The binder covered a surface of a Streptomyces acetyltransferase formed by an N-terminal stretch of loop and strand, a neighbouring loop, and parts of nearby helices. All structures and outcomes described here are computational predictions, plausible but not measured by experiment.

Target sequence: MTSTFPNISISTERLVLRPLDEDDVASLAAMMNDEQVAAWTSVPQPFTEDGARTWISEYAPKQRTEGHGIDFAVTEFLTQRLVGVIQLTKTNWHVRSTELSYIIAPWARGEGYASESALVTARWLFTDQKFERIELRTAADNTASQQVAQKIGCISEGVLRNACIARARAEDGTWTDVRTDFIVWSLLPEDLEGVGEQLRDGFTSFGDWN

Starting minibinder, 76 residues: SAEEFLKFLKKEAEEQAKKYGGKQGKKFKKFIKITELDLKEADSEEEKKKELKFFFRQFILLIKYVEKEEEEEEEN

The binder's second helix ran from the target's D23 and Q80, past V16 and I8, to W124. Its third helix lay against the target's S11, E13 and F77–T79. Each round introduced substitutions into the running best and was compared with it.

## Round 1: D38S/F54W

Binder D38, in helix 2, only grazed the target's S9–S11 and R200, while F54, in helix 3, rested on S11 and R200. The modelled interface deteriorated sharply. S38 made a backbone hydrogen bond to target S9 and W54 met S11 and F77, but binder R57 and Q58 lost their polar links to E13. The larger indole may have displaced helix 3, although neither substitution was isolated.

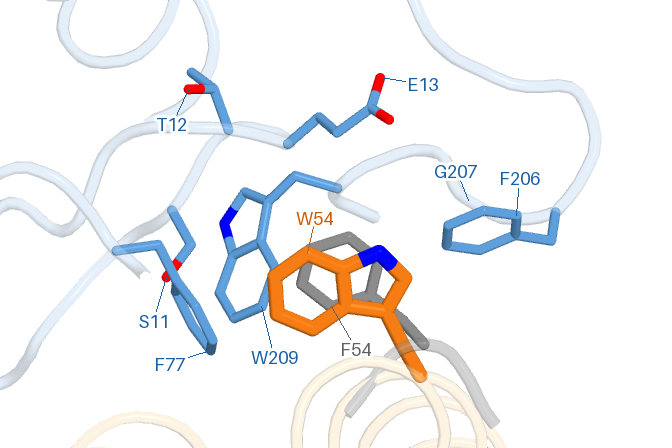
F54W beside target S11, E13 and F77, with the old side chain gray, the new one orange and target residues blue. Throughout, dashed lines are the polar contacts of just the one model drawn; the text follows the consensus of the predictions, so the two can differ.

## Round 2: I34N/F56L

Binder I34, in helix 2, touched target V16 and hydrogen-bonded through its backbone to S9; F56, in helix 3, brushed W209. Predicted stability was essentially unchanged, and the pair was not kept. N34 lay against target V16 and R18, while L56 had no lasting partner. Position 34 apparently tolerated a polar side chain of similar size.

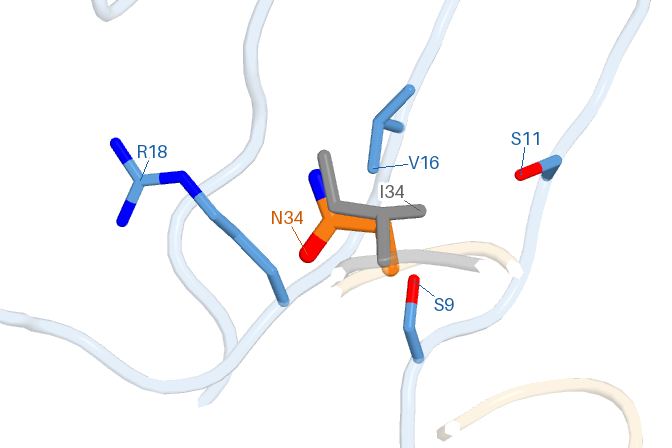
I34N with target S9, V16 and R18.

## Round 3: K27R/E51K

Binder K27, in helix 2, leaned on target Q80 and bonded to it through its backbone; E51, in helix 3, formed a salt bridge with R200. The pair was predicted to stabilize the complex and entered the running best. R27 added a hydrogen bond to the backbone of target T79, K51 made no regular contact, and binder F54 and F55 settled against F77. Giving up the R200 bridge may have let helix 3 reseat, but the credit could not be divided.

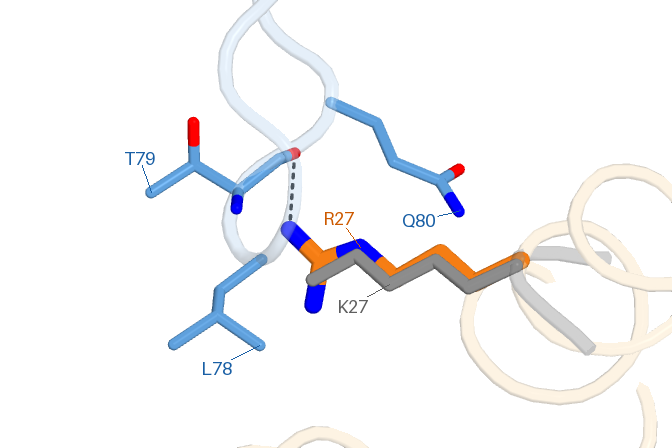
K27R with target L78, T79 and Q80.

## Round 4: R27K/D38A

Binder R27 engaged target T79 and Q80, and D38 skimmed S9–S11. The modelled interface deteriorated. K27 lacked the T79 bond, A38 made a backbone bond to target S9, and binder F54 and F55 left F77. Looser contact with that ring might explain the decline, whichever substitution caused it.

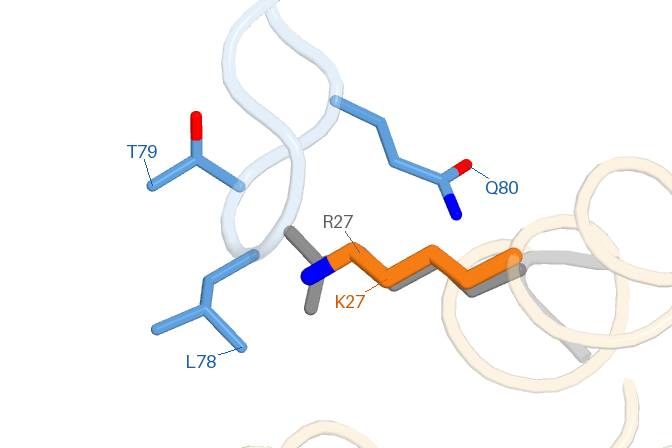
R27K with target L78, T79 and Q80.

## Round 5: E41Y/Q58D

Binder E41, in helix 2, touched target I8, while Q58, in helix 3, lay against F77 and hydrogen-bonded to the backbone of E13. Together the substitutions were predicted to destabilize the complex severely. The binder could not be placed reliably, leaving no new contacts to interpret. Tyrosine may have been too bulky, or aspartate too short and too acidic beside target E13.

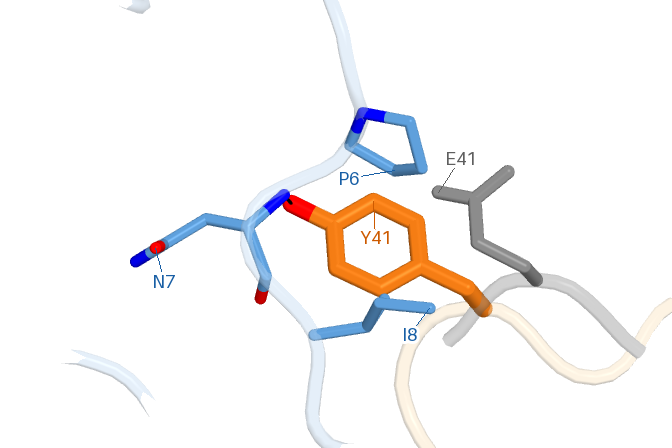
E41Y with target P6, N7 and I8.

## Round 6: E41N

The substitution again concerned binder E41, which rested on target I8. The modelled interface improved, and N41 was carried forward. Its amide hydrogen-bonded to target W124 and the backbone of S9, and binder D38 drew against S9. A short, neutral group that both donates and accepts hydrogen bonds probably suited this site better than a carboxylate near the target's acidic D128.

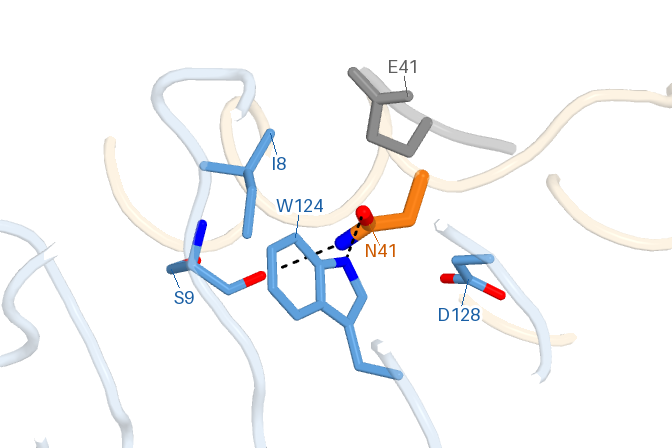
E41N with target I8, S9, W124 and D128, the old binder superimposed on the new pose.

## Round 7: F54N

Binder F54 lay across target S11 and E13. Replacing it was predicted to destabilize the complex greatly. N54 found no consistent partner, and binder Q58 lost its bond to the E13 backbone. The phenyl ring probably supplied a broad contact that held helix 3 in register, which a small amide could not reproduce.

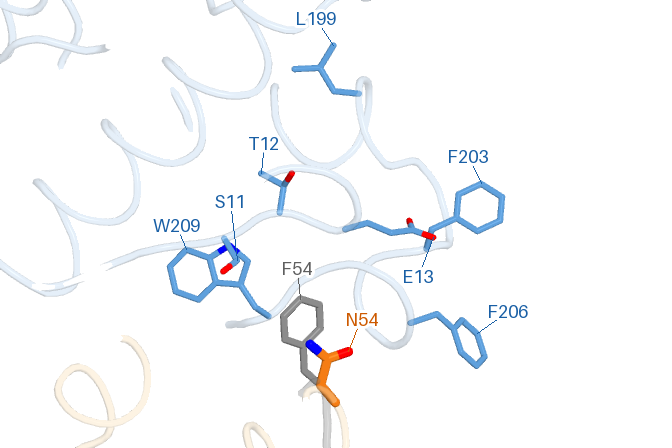
F54N with target S11, T12 and E13.

## Round 8: K30N/N41I

Binder K30, in helix 2, formed salt bridges with target D21 and D23 but sat near the positive R18; N41 bonded to S9 and W124. A large deterioration of the modelled interface followed. N30 hydrogen-bonded to target Q80, while I41 touched I8, W124 and D128. Isoleucine cannot make the amide's hydrogen bonds, a plausible cause, though the salt bridges were lost at the same time.

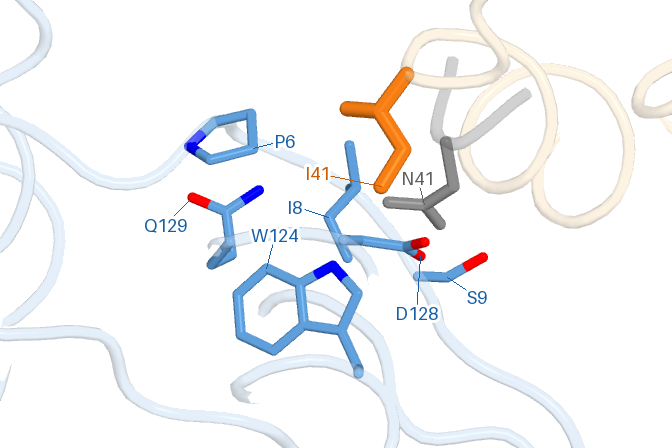
N41I with target I8, S9, W124 and D128.

## Round 9: F31Y/D38Q

Binder F31, in helix 2, rested on target F77, and D38 lay against S9 with a backbone hydrogen bond. The predicted destabilization was large. Q38 gained hydrogen bonds to target S9 and S11, but Y31 hardly reached F77, and binder I34 and N41 lost their bonds to S9. The longer glutamine or the added hydroxyl may have shifted helix 2 off its existing contacts.

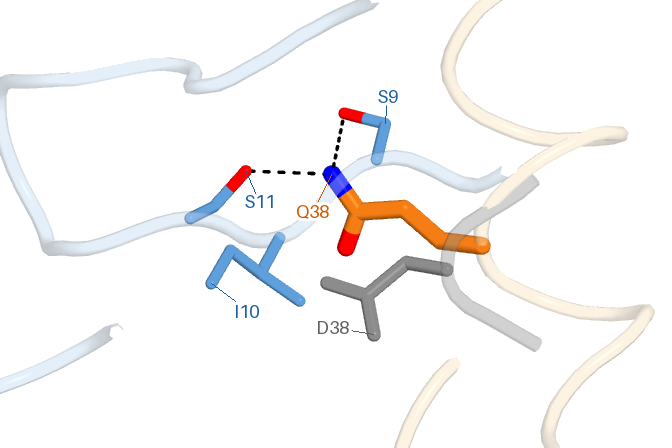
D38Q with target S9, I10 and S11.

## Round 10: R27A

Binder R27 touched target Q80 and bonded to it through its backbone. The modelled interface held about level, and arginine was retained. A27 still touched Q80, without the hydrogen bond. The long side chain thus seemed to contribute little here, which cautions against crediting it alone for round 3.

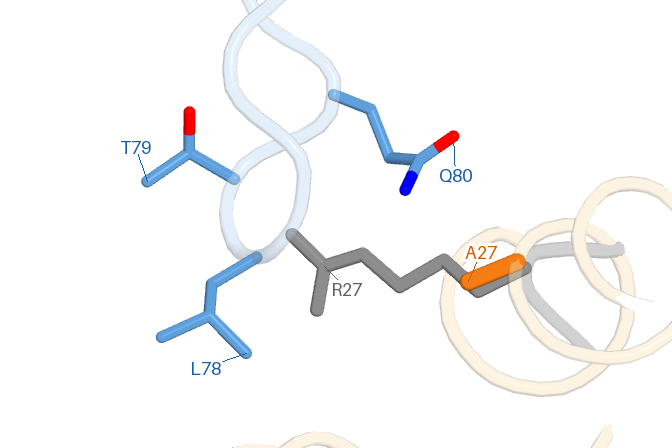
R27A with target L78, T79 and Q80.

## Round 11: K26E/L37N

In helix 2, binder K26 formed a salt bridge with target D23, and L37 nestled against I8, S9 and P19. The complex was predicted to be strongly destabilized. E26 lost contact with the target, N37 reached only I8, and binder I34 lost its S9 bond. Both the charge reversal near an aspartate and the polar group on a nonpolar patch could have contributed.

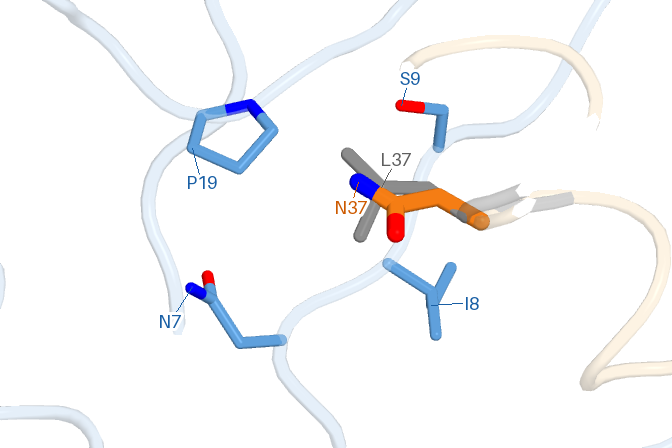
L37N with target I8, S9 and P19.

## Round 12: F56R

Binder F56 had no persistent contact with the target. Predicted stability stayed much the same, and the substitution was set aside. R56 was equally unengaged, suggesting that this position lay outside the working interface.

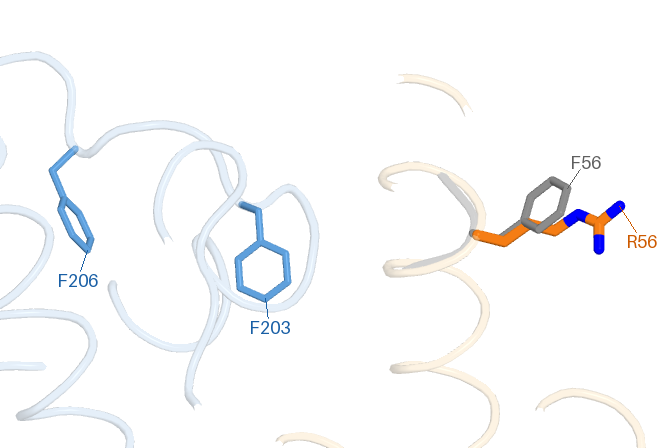
F56R with target F203 and F206.

## Round 13: D38A/F56K

Binder D38 sat against target S9, while F56 had no regular partner. The modelled interface deteriorated markedly. The binder shifted, leaving A38 faintly touching target S205 and F206; N41 lost both its S9 and W124 bonds, and K56 remained unengaged. Since position 56 had tolerated arginine, D38A was the likelier cause, perhaps by unsettling helix 2 at S9.

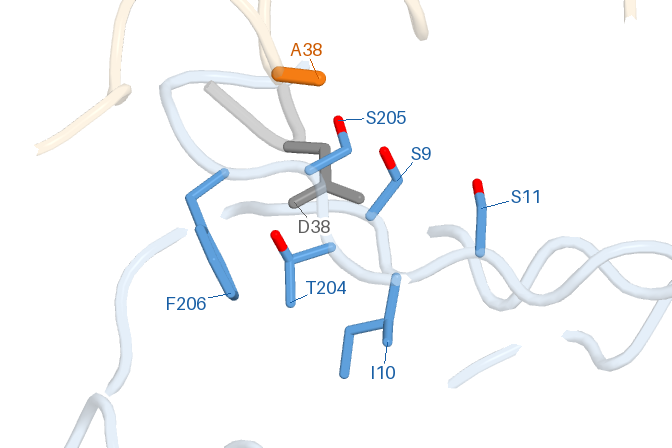
D38A with target S9, S11, S205 and F206.

## Round 14: F5W

Binder F5, in helix 1, made no sustained contact with the target. The modelled interface was neither appreciably better nor worse, and F5 stayed. W5 also lacked a partner, so the larger ring presumably had little to act on.

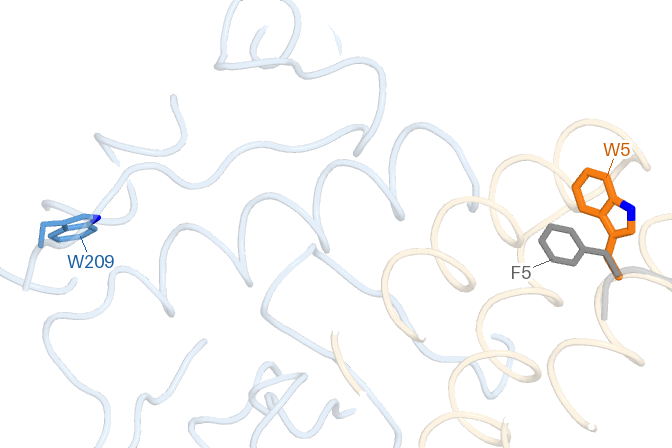
F5W with target W209.

## Round 15: K30N/F55Y

Binder K30 bridged target D21 and D23 close to R18, and F55, in helix 3, only grazed S11. The pair was predicted to stabilize the complex and became part of the running best. N30 hydrogen-bonded to target Q80, and Y55 bonded to S11 while lying against F77, which binder I34 and F54 now also touched. The hydroxyl may have anchored the ring, and removing the lysine may have eased repulsion from R18. Neither was isolated, but this result pointed to N41I as the likelier liability in round 8.

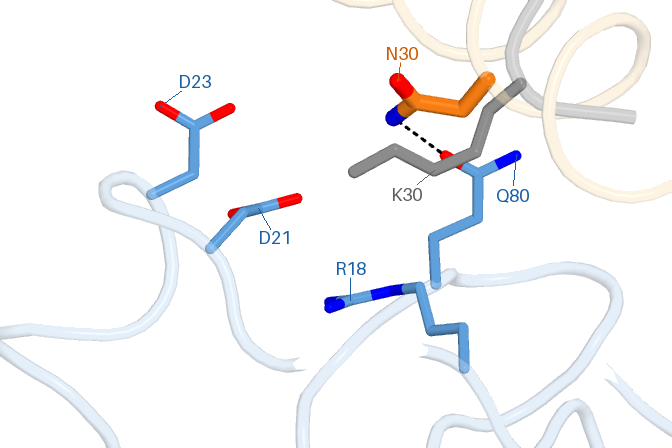
K30N with target R18, D21, D23 and Q80.

## Round 16: R27Y/R57I

Binder R27 engaged target T79 and Q80, whereas R57, in helix 3, no longer had a regular partner. The modelled interface deteriorated severely, and no dependable placement emerged. Because alanine had been tolerated at position 27, crowding by tyrosine seemed more plausible than loss of the arginine. Isoleucine might also have disturbed helix 3; the contacts could not settle this.

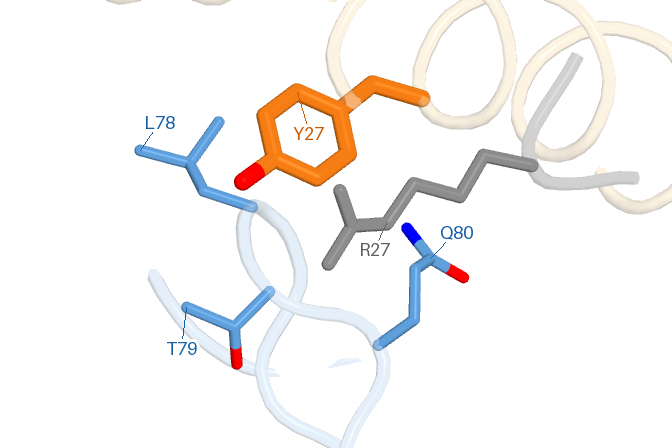
R27Y with target L78, T79 and Q80.

## Round 17: L37V/L61F

Binder L37 rested on target I8, S9 and P19, and L61, in helix 3, lightly touched L78. A large destabilization was predicted, with the binder's position left uncertain. Valine may have been too short to cover the I8/P19 patch, or phenylalanine too large for its site.

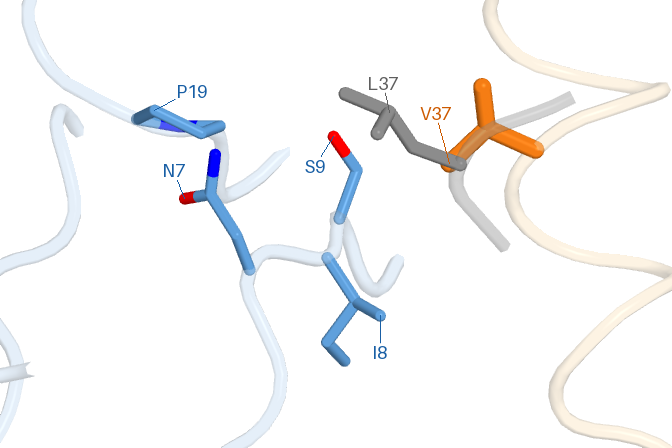
L37V with target I8, S9 and P19.

## The resulting design

The best design overall was that of round 15, carrying K27R/K30N/E41N/E51K/F55Y. Its modelled interface was greatly improved over the start and was predicted with confidence.

Final sequence: SAEEFLKFLKKEAEEQAKKYGGKQGKRFKNFIKITELDLKNADSEEEKKKKLKFYFRQFILLIKYVEKEEEEEEEN

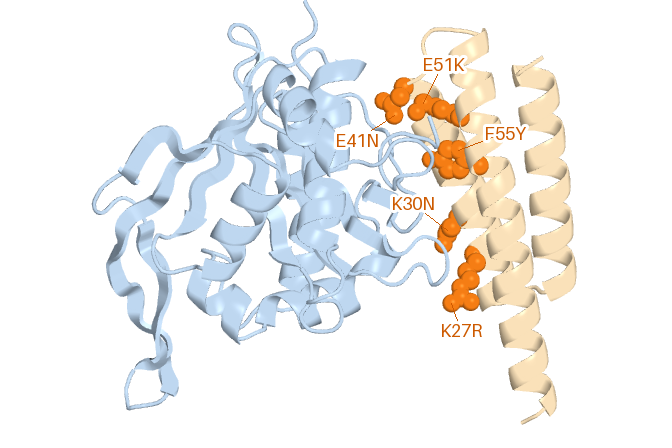
The final complex, with the target pale blue, the binder pale orange and side chains that differ from the start as orange spheres.

The predictions favored a binder that laid helix 2 along the target's I8 and S9 and gathered helix 3 around F77. The clearest evidence, from single substitutions, supported a short neutral amide at binder position 41, bonding to target S9 and W124, and a phenyl ring at 54, covering S11–E13.

Paired substitutions gave weaker support to other choices. Binder L37 offered nonpolar cover for target I8 and P19, D38 sat closely against S9, and K26 complemented D23. Binder F31, Y55 and Q58 surrounded target F77, with Y55 also bonding to S11 and Q58 to the E13 backbone, while N30 bonded to Q80. Binder positions 5, 34 and 56 tolerated the changes tried, and position 27 accepted alanine.

The predictions argued against a small polar residue at binder position 54 and, less directly, against tryptophan there, acidic or hydrophobic side chains at 41, tyrosine at 27, and replacing L37 or D38. Salt bridges to target D21 and R200 appeared dispensable, whereas new contacts did not seem to make up for losing the hydrogen bonds to S9 and the E13 backbone.